Side-chain replacements in a nanobody against an Rv2179c-like exoribonuclease

The target is a 3'-5' exoribonuclease Rv2179c-like domain-containing protein from Betaproteobacteria, or possibly one domain of it: MVSLLFFDCEFTDLSSSASLISAGFITQSGDSFYAELSDYEEASCNDFVKATVLPLLSSPAISTADFLSALTDWLSSRGEDFMFIADSDWDQMILTKTFVSVGMTIPKNWRFQKAPDNFASGMQRNLFNDEIAAFFLRHRDQKQHHALTDACAIRSAYLRAASGY

The starting binder is a nanobody of 120 residues: EVQLVESGGGVVQPGGSLRLSCAASGFTFSYFDMSWVRQAPGKGPEWVSSITDDGDRTYYADSVKGRFTISRDNSKNTLYLQMNSLRPEDTALYYCAREGGGDLSFGGKSSQGTLVTVSS

A model of the two together, with the target as the first chain:
């Protein structure tokens, strides 16, 4: 059985040297995991990230190694095979770089999809995009660019698109 | 369906100017921060500029500060990039991108970007 996991990463810049700031993960059933990392350089953040991402950080930061250990432990009781779903290729790329940065690789039982591209139907892709907008309309006081909030939006949009309503 | 259609690129001499446009449809444009991103031939993507959903705040990469101006018109669902004092290193394919929860990949489903070539 493949378990669905929705995720979003916030990172320092759109460049080859980008590094992970925070990551949020949520299961189909609504269980969530969120971490803020200590290993990025604030000076490497572009001005948009400094203004929109960094002010939303509120949790004690943990090392990259502790993050990866905590994430894999959290998943160990939630399934055996996972489909990770994000709305950008950058999320997978940054997570992969994060593993590599401590001498690790992405586990073989993890698969990745980019939504809404993975839906064959134009109607399903439209439902996904409609729900992203509706999610933030319903949650106007919640902050875009928080990794867990964005993962929740992706989950809501994916489930709506998959259901066809 | 979300569509972002870029236009306004072309060939220009160093020191010249261009104005890029990005026409958005298929989502509530005024609810999202927007960005310009560029990709030079044989290189990875590079963030250029961002603007908040209401247009109140703008952000620029150091390489373009003082030369480029991002703006938006929410009544027309359009994002703009005014590029002045262009340099050969500004040569790239330029894309617009929606920020927050719905950040689309560069080149999007309906997006091919708009090519800017600065050459003497």
């Amino acid at each position: 059985m493949v378990s669905l996991l929705f995720f979003d990463c916030e990172f320092t810049d759109l460049s080859s040297s980008a590094s992970l700031i925070s990551a949020g993960f949520i299961t189909q059933s609504g269980d969530s995991f969120y971490a803020e990392l200590s290993d990025y350089e604030e000076a490497s953040c572009n001005d948009f990230v400094k203004a929109t991402v960094l002010p939303l950080l509120s949790s004690p930061a943990i090392s990259t190694a502790d993050f990866l250990s905590a994430l894999t432990d959290w998943l160990s009781s939630r399934g055996e095979d996972f489909m990770f779903i994000a709305d950008s290729d950058w999320d997978q790329m940054i997570l992969t770089k994060t593993f590599v940065s401590v001498g690790m690789t992405i586990p073989k039982n993890w698969r990745f999809q980019k939504a809404p591209d993975n839906f064959a139907s134009g109607m399903q892709r439209n439902l996904f995009n409609d729900e992203i907008a509706a999610f933030f309309l319903r949650h106007r006081d919640q902050k875009q660019h928080h990794a867990l909030t964005d993962a929740c939006a992706i989950r809501s949009a994916y489930l709506r698109a998959a259901s066809g309503y | 369906e979300v569509q972002l259609v870029e236009s306004g690129g072309g060939v220009v001499q160093p020191g010249g100017s261009l104005r890029l446009s990005c026409a958005a449809s298929g989502f509530t444009f005024s609810y999202f921060d927007m960005s310009w991103v560029r990709q030079a031939p044989g290189k990875g993507p590079e963030w250029v500029s961002s603007i908040t959903d209401d247009g109140d705040r703008t952000y620029y990469a150091d390489s373009v500060k003082g030369r480029f101006t991002i703006s938006r018109d929410n009544s027309k669902n359009t994002l703009y990039l005014q590029m002045n004092s262009l340099r050969p290193e500004d040569t790239a394919l330029y894309y617009c991108a929606r920020e927050g929860g719905g950040d689309l990949s560069f080149g999007g489903k309906s997006s091919q970007g708009t090519l800017v070539t600065v050459s003497s």

The site on the target combines nonpolar residues, including Leu14, Phe48, Trp90 and Ile132, with polar ones such as Asn129, Gln144 and His145. It also carries the acids Glu10, Asp47 and Asp89 and the basic Lys114. Numbering runs sequentially along each chain and follows no antibody scheme. All structures and binding outcomes here are computed predictions, not measurements.

1. What would you expect from changing binder phenylalanine 32 to methionine and tyrosine 59 to arginine? Predicted binding weakens greatly. Phe32 originally rests against target Ile132 and Ala133, and Tyr59 against target Asp47, Phe48 and Ala51. The variant cannot be placed reliably, so its contacts are unknown; losing either aromatic ring could be responsible.

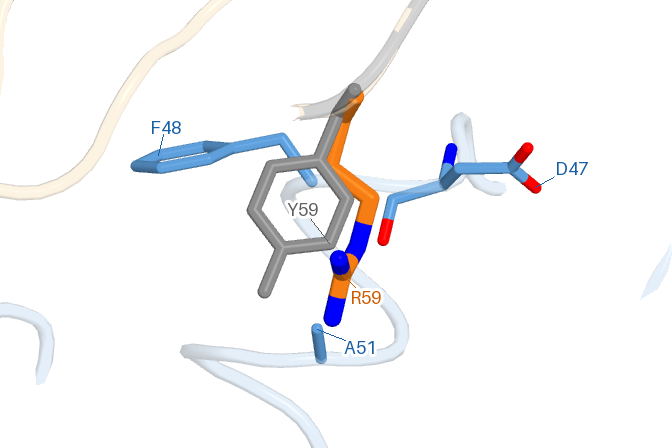
Tyrosine 59 to arginine, laid onto the earlier pose, with the old side chain gray, the new one orange and target Asp47, Phe48 and Ala51 blue. Only one of the repeated predictions is pictured each time, with dashes for its possible hydrogen bonds; the text counts only contacts that most of the models share.

2. How does a variant changing aspartate 33 to serine and serine 105 to threonine compare with the starting design? It is predicted to bind more weakly. Position 33 still meets target Phe48, while position 105 loses a faint contact with target Lys114. These small differences do not explain the decline, and the starting design stays.

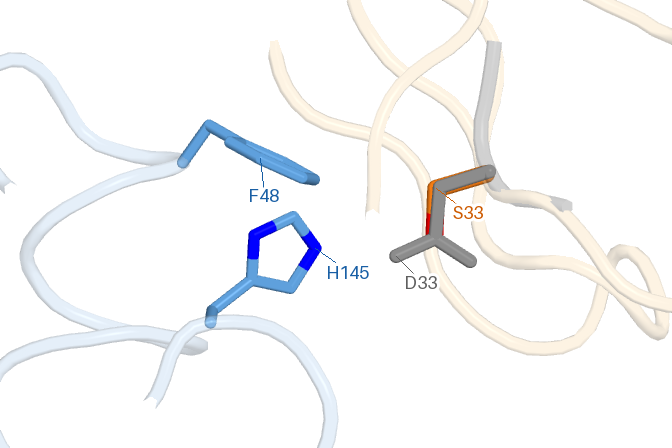
Aspartate 33 to serine, with target Phe48 and His145.

3. Would changing tyrosine 31 to threonine and tyrosine 59 to alanine give a better binder? No, a worse one is predicted. Position 31 trades target Leu137 for Ala133 and a backbone hydrogen bond to Gln144. Ala59 keeps target Asp47 and Phe48 but no longer reaches Ala51. Binder Thr52 gains target Phe48, while binder Phe32 loses target Ala133. The smaller side chains may bury less surface.

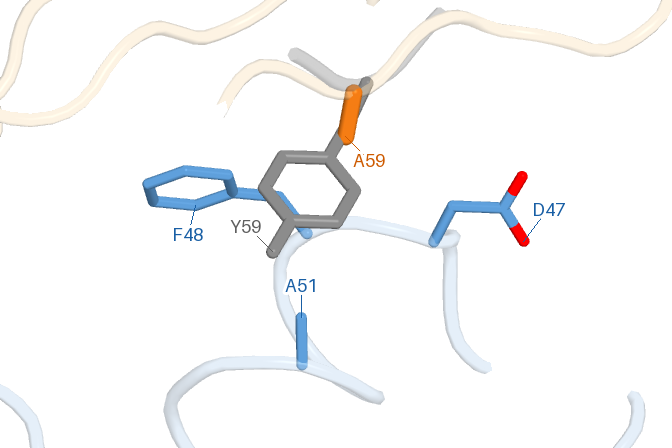
Tyrosine 59 to alanine, with target Asp47, Phe48 and Ala51.

4. Does changing aspartate 103 to serine make the binder weaker? No, it is predicted to be stronger. Asp103 only grazes target Asp87 and Ser88, whereas Ser103 settles against target Phe11. The backbones of binder Trp47 and target Leu14 also gain a hydrogen bond. Removing a negative charge may help the loop sit among the target's acids. This variant becomes the best design so far.

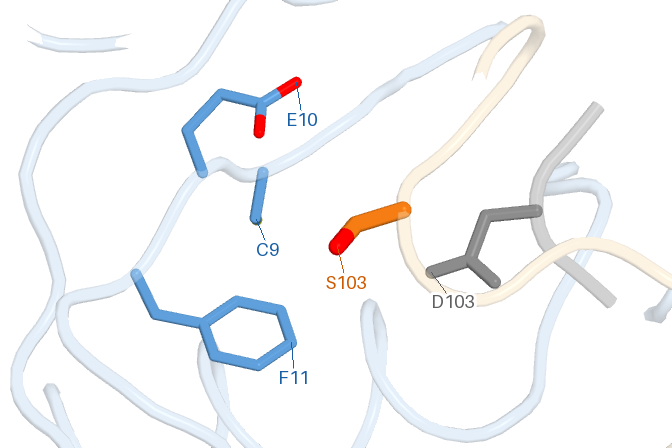
Aspartate 103 to serine, with the old binder laid onto the new pose beside target Cys9, Glu10 and Phe11.

5. Against the best design so far, does changing aspartate 53 to serine improve binding? No, predicted binding is on a par. Neither side chain holds a lasting contact with the target, which probably explains the indifference. Binder Phe106 picks up target Trp90 without evident benefit, and the replacement is not kept.

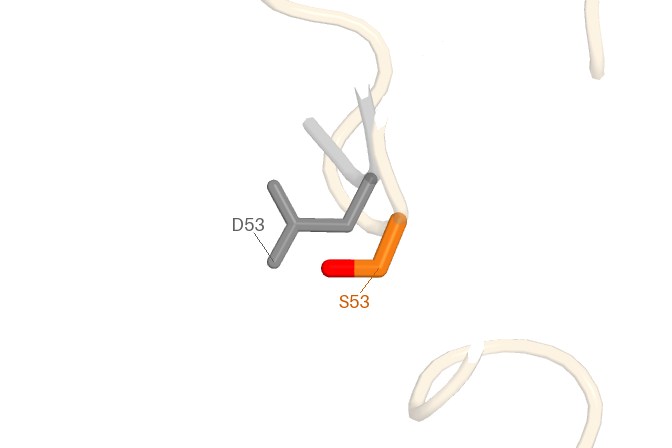
Aspartate 53 to serine, with no target residue near enough to draw.

6. What would you expect from changing phenylalanine 32 to tyrosine, serine 50 to threonine and leucine 104 to isoleucine? Predicted binding weakens. Tyr32 brushes target Asn129 and Ile132, where Phe32 has no stable contact in the current design. Thr50 keeps target Phe48, and Ile104 keeps target Leu14 while adding a backbone hydrogen bond to Ser88. Binder Val2 loses target Asn129, but the contacts reveal no clear cause.

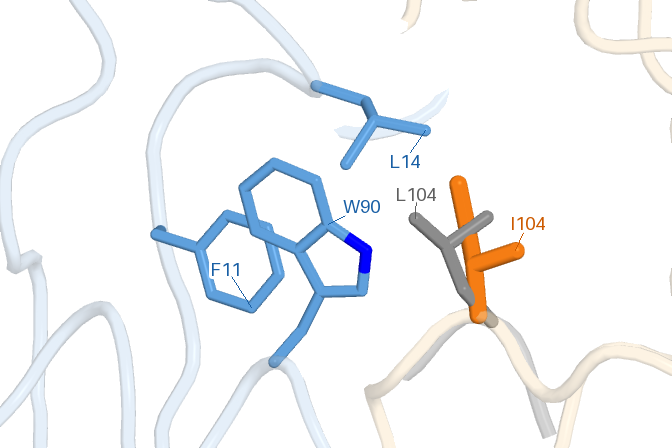
Leucine 104 to isoleucine, with target Phe11, Leu14 and Trp90.

7. How does a variant changing serine 103 to aspartate and glycine 108 to aspartate compare with the best design so far? It binds more weakly in the model. Position 103 still lies against target Phe11 but now brings a negative charge near target Asp8 and Asp91. Repulsion is plausible, although Asp108 could contribute even though, like the glycine, it makes no lasting contact.

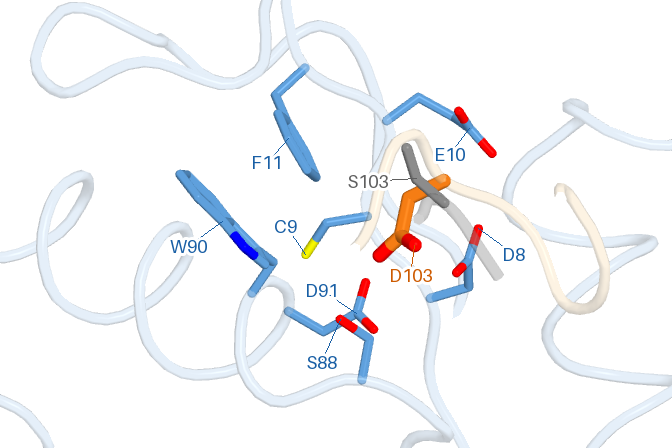
Serine 103 to aspartate, with target residues including Asp8, Glu10, Phe11 and Asp91.

8. Would changing glycine 100 to serine give a better binder? No, a worse one is expected. Gly100 lightly touches target Asp87, Gln144 and His145, and Ser100 just as lightly touches target Asp87 and Ile132. Such faint contacts explain little, though glycine may allow a backbone shape that suits this version of the loop.

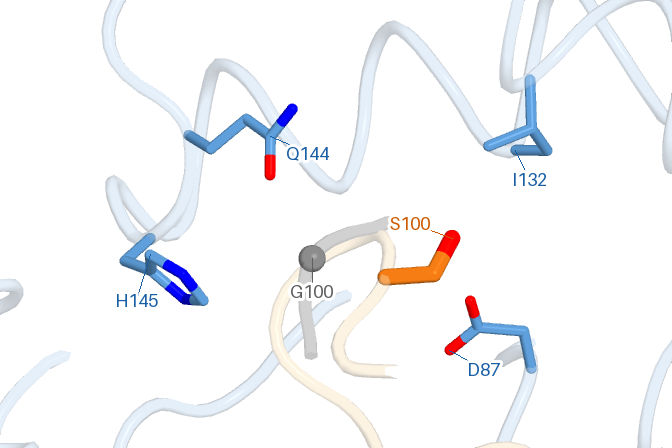
Glycine 100 to serine, with target Asp87, Ile132, Gln144 and His145.

9. Does changing tyrosine 31 to valine, serine 103 to aspartate and phenylalanine 106 to glycine weaken the binder? No, predicted binding is stronger. Val31 keeps target Leu137 and the backbone hydrogen bond to Gln144, and adds Ala133. Position 103 leaves target Phe11 for a salt bridge with Lys114. Position 106 gives up target Asn129 and only skims Trp90, and binder Pro45 loses target Leu14. Glycine may free the loop to bring the aspartate to a positive partner, but no replacement is tested alone. All three are carried forward.

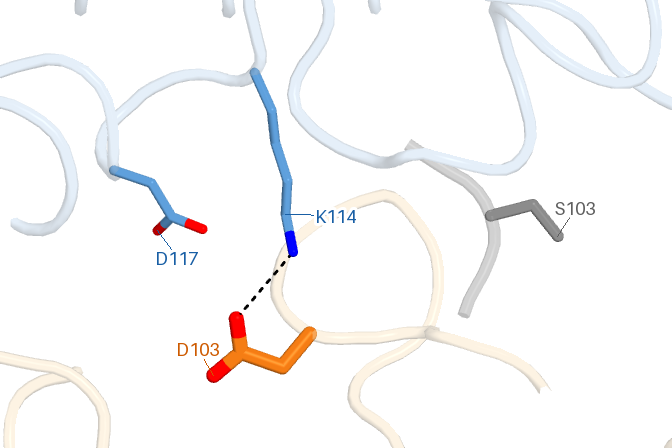
Serine 103 to aspartate, with the old binder laid onto the new pose beside target Lys114 and Asp117.

10. Does changing tyrosine 59 to isoleucine and glutamate 99 to tyrosine improve on the best design so far? No, predicted binding declines sharply. Both original residues lie against target Phe48, and binder Tyr59 also covers target Asp47 and Ala51. No dependable binding arrangement emerges for the variant, so disruption of that patch is only an inference.

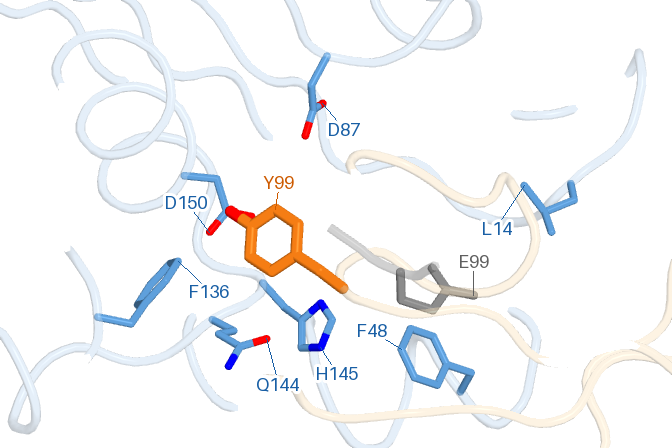
Glutamate 99 to tyrosine, with target residues including Leu14, Phe48, His145 and Asp150.

11. What would you expect from changing valine 31 to tyrosine, phenylalanine 32 to tyrosine and leucine 104 to alanine? Modelled binding weakens. Tyr31 retains target Ala133 and Leu137 but loses the backbone hydrogen bond to Gln144. Position 32 stays against target Ile132, and position 104 shifts its glancing contact from target Ser88 to Trp90. Either the lost bond or the trimmed leucine might matter.

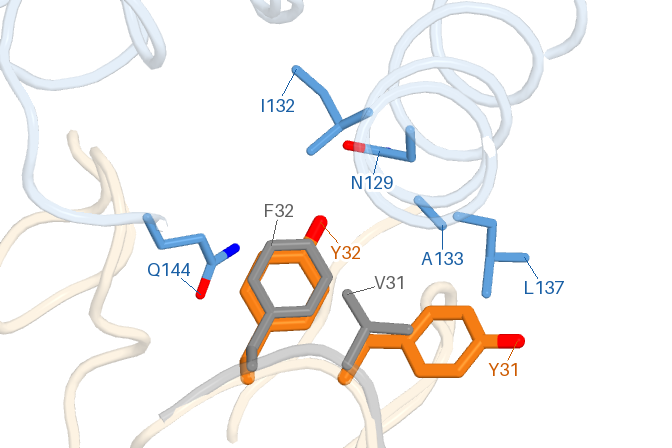
Valine 31 to tyrosine and phenylalanine 32 to tyrosine, with target Asn129, Ile132, Ala133, Leu137 and Gln144.

12. How does a variant changing serine 50 to methionine, aspartate 103 to glutamate and glycine 106 to valine compare? It is predicted to bind far more weakly. Glu103 loses the salt bridge to target Lys114 and lies by target Phe11, with a backbone hydrogen bond to Asp8 and its charge near Glu10. Met50 keeps target Phe48, and Val106 grazes target Leu14 instead of Trp90. Binder Arg98 gains a hydrogen bond to target Asn129, but binder Asp33 and Tyr59 lose target Phe48 and Asp47, respectively. Trading attraction for repulsion probably contributes.

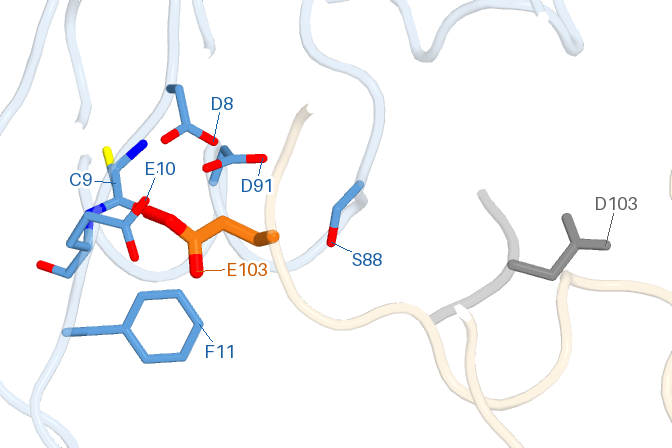
Aspartate 103 to glutamate, with the old binder laid onto the new pose near target Asp8, Glu10, Phe11 and Asp91.

13. Would changing valine 31 to phenylalanine, arginine 98 to threonine and aspartate 103 to tryptophan give a better binder? No, a worse one is predicted. Phe31 preserves the valine's contacts, and position 98 loses a light touch on target Asn129. Trp103 rests against target Asp87 and Asn129, with a backbone hydrogen bond to the former, which may not repay the lost salt bridge to target Lys114.

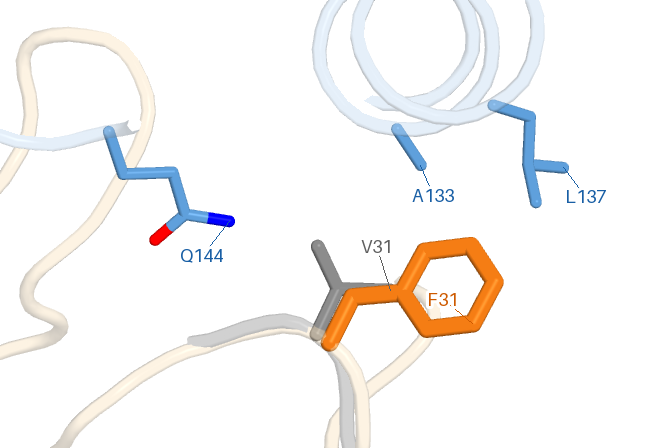
Valine 31 to phenylalanine, with target Ala133, Leu137 and Gln144.

14. Does changing arginine 98 to isoleucine and glycine 100 to serine weaken the binder? No, it is predicted to be about equivalent. Position 98 loses its marginal contact with target Asn129, and position 100 skims target Gln144 and His145 instead of Asp87 and His145. The serine that costs predicted binding in variant 8 seems tolerated in this setting, for reasons the contacts leave open. Neither replacement is kept.

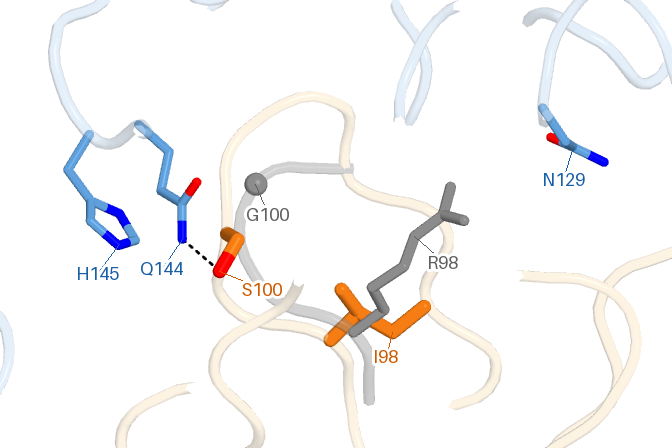
Glycine 100 to serine and arginine 98 to isoleucine, with target Asn129, Gln144 and His145.

15. Does changing glycine 26 to serine and serine 105 to proline improve on the best design so far? Yes, predicted binding improves. At position 26, a faint contact with target Asn129 becomes a backbone hydrogen bond. Pro105 loses the serine's slight contact with target Trp90 but may stiffen the loop. Binder Asp33 and Glu99 gain target His145, although the glutamate also nears target Glu10 and binder Val2 loses target Asn129. Either replacement could be responsible, and both are carried forward.

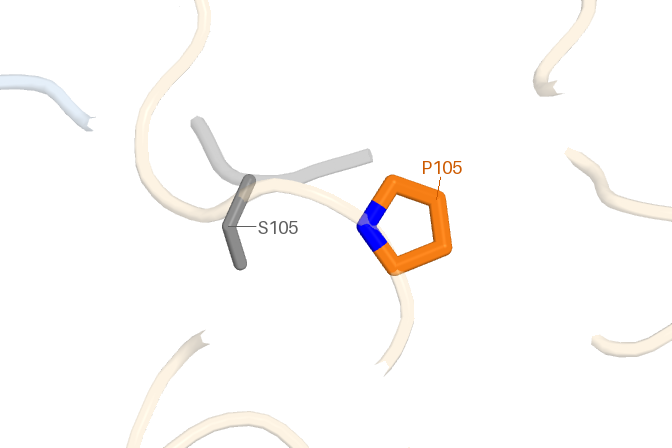
Serine 105 to proline, with the old binder laid onto the new pose and no target residue near enough to draw.

16. What would you expect from changing arginine 98 to leucine and leucine 104 to glutamate? Predicted binding weakens greatly. By now Leu104 nestles against target Asp89, Trp90 and Met93; Glu104 instead forms a salt bridge with target Lys114. Leu98 loses the arginine's light touch on target Asn129. The binder shifts, its backbone hydrogen bond to target Ser88 passes from Gly102 to Asp103, and its Glu99 leaves target His145. New contacts elsewhere apparently cannot offset the lost nonpolar packing.

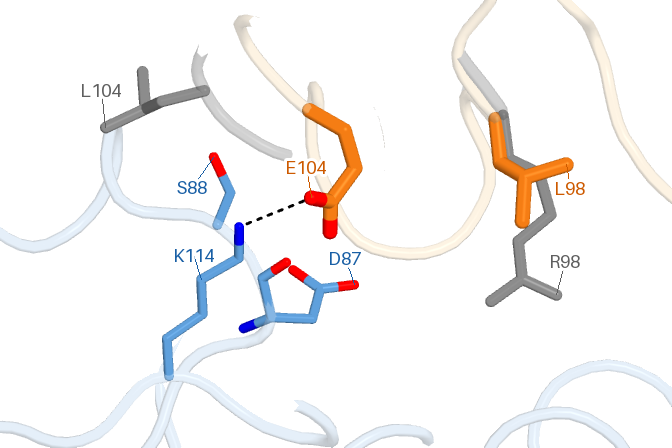
Leucine 104 to glutamate and arginine 98 to leucine, with the old binder laid onto the new pose beside target Asp87, Ser88 and Lys114.

17. How does a variant changing serine 50 to isoleucine, glycine 100 to asparagine and glycine 107 to asparagine compare? It binds far more weakly in the model. Ile50 keeps target Phe48, Asn100 grazes target Glu10 as well as Ser88, and Asn107 gains a hydrogen bond to target Asp89. However, binder Asp33 loses target Phe48 and His145, and binder Val37 loses target Leu14. The added bulk may push these neighbors away from the target.

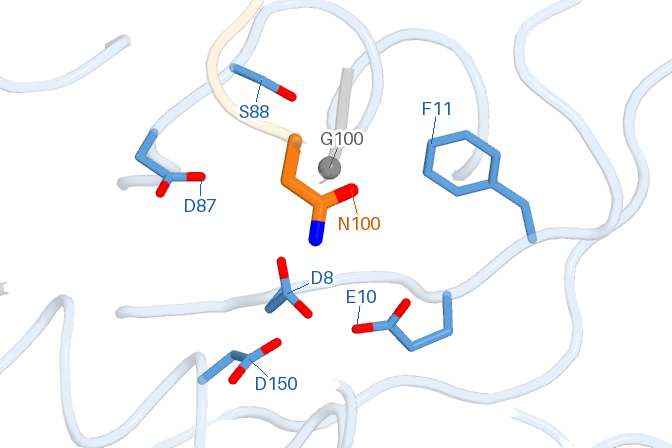
Glycine 100 to asparagine, with target residues including Glu10, Asp87, Ser88 and Asp150.

The best design overall is variant 15, predicted to bind far better than the start: EVQLVESGGGVVQPGGSLRLSCAASSFTFSVFDMSWVRQAPGKGPEWVSSITDDGDRTYYADSVKGRFTISRDNSKNTLYLQMNSLRPEDTALYYCAREGGGDLPGGGKSSQGTLVTVSS

Its confidently modelled complex carries Ser26, Val31, Pro105 and Gly106 in the binder, with position 103 back at the original aspartate.

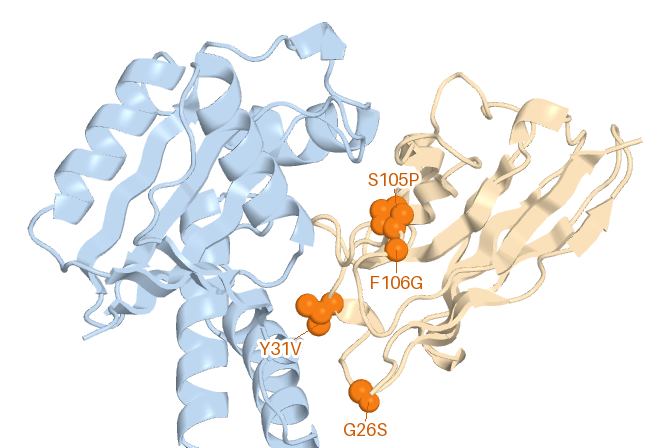
The final complex, with the target pale blue, the binder pale orange and side chains that differ from the start as orange spheres.

The predictions favor a binder that surrounds target Phe48 with an aromatic Tyr59, a small Ser50, and Asp33 and Glu99, both of which also hydrogen bond to target His145. Nonpolar side chains carry much of the rest: binder Val37 and Trp47 on target Leu14, binder Leu104 on target Trp90 and Met93, and binder Val31 and Phe32 on target Ala133 and Ile132. Backbone hydrogen bonds tie binder positions 26 and 31 to target Asn129 and Gln144. Salt bridges join binder Lys65 to target Asp47 and binder Asp103 to target Lys114, the latter from a loop containing Pro105 and Gly106.

The predictions disfavor an acid at binder position 103 when it faces target Asp8, Glu10 or Asp91. Every variant that replaces binder Phe32, Tyr59 or Leu104, or enlarges Ser50, also fares worse, though always alongside other replacements. Above all, they favor keeping the existing packing intact over trading it for an extra hydrogen bond or salt bridge.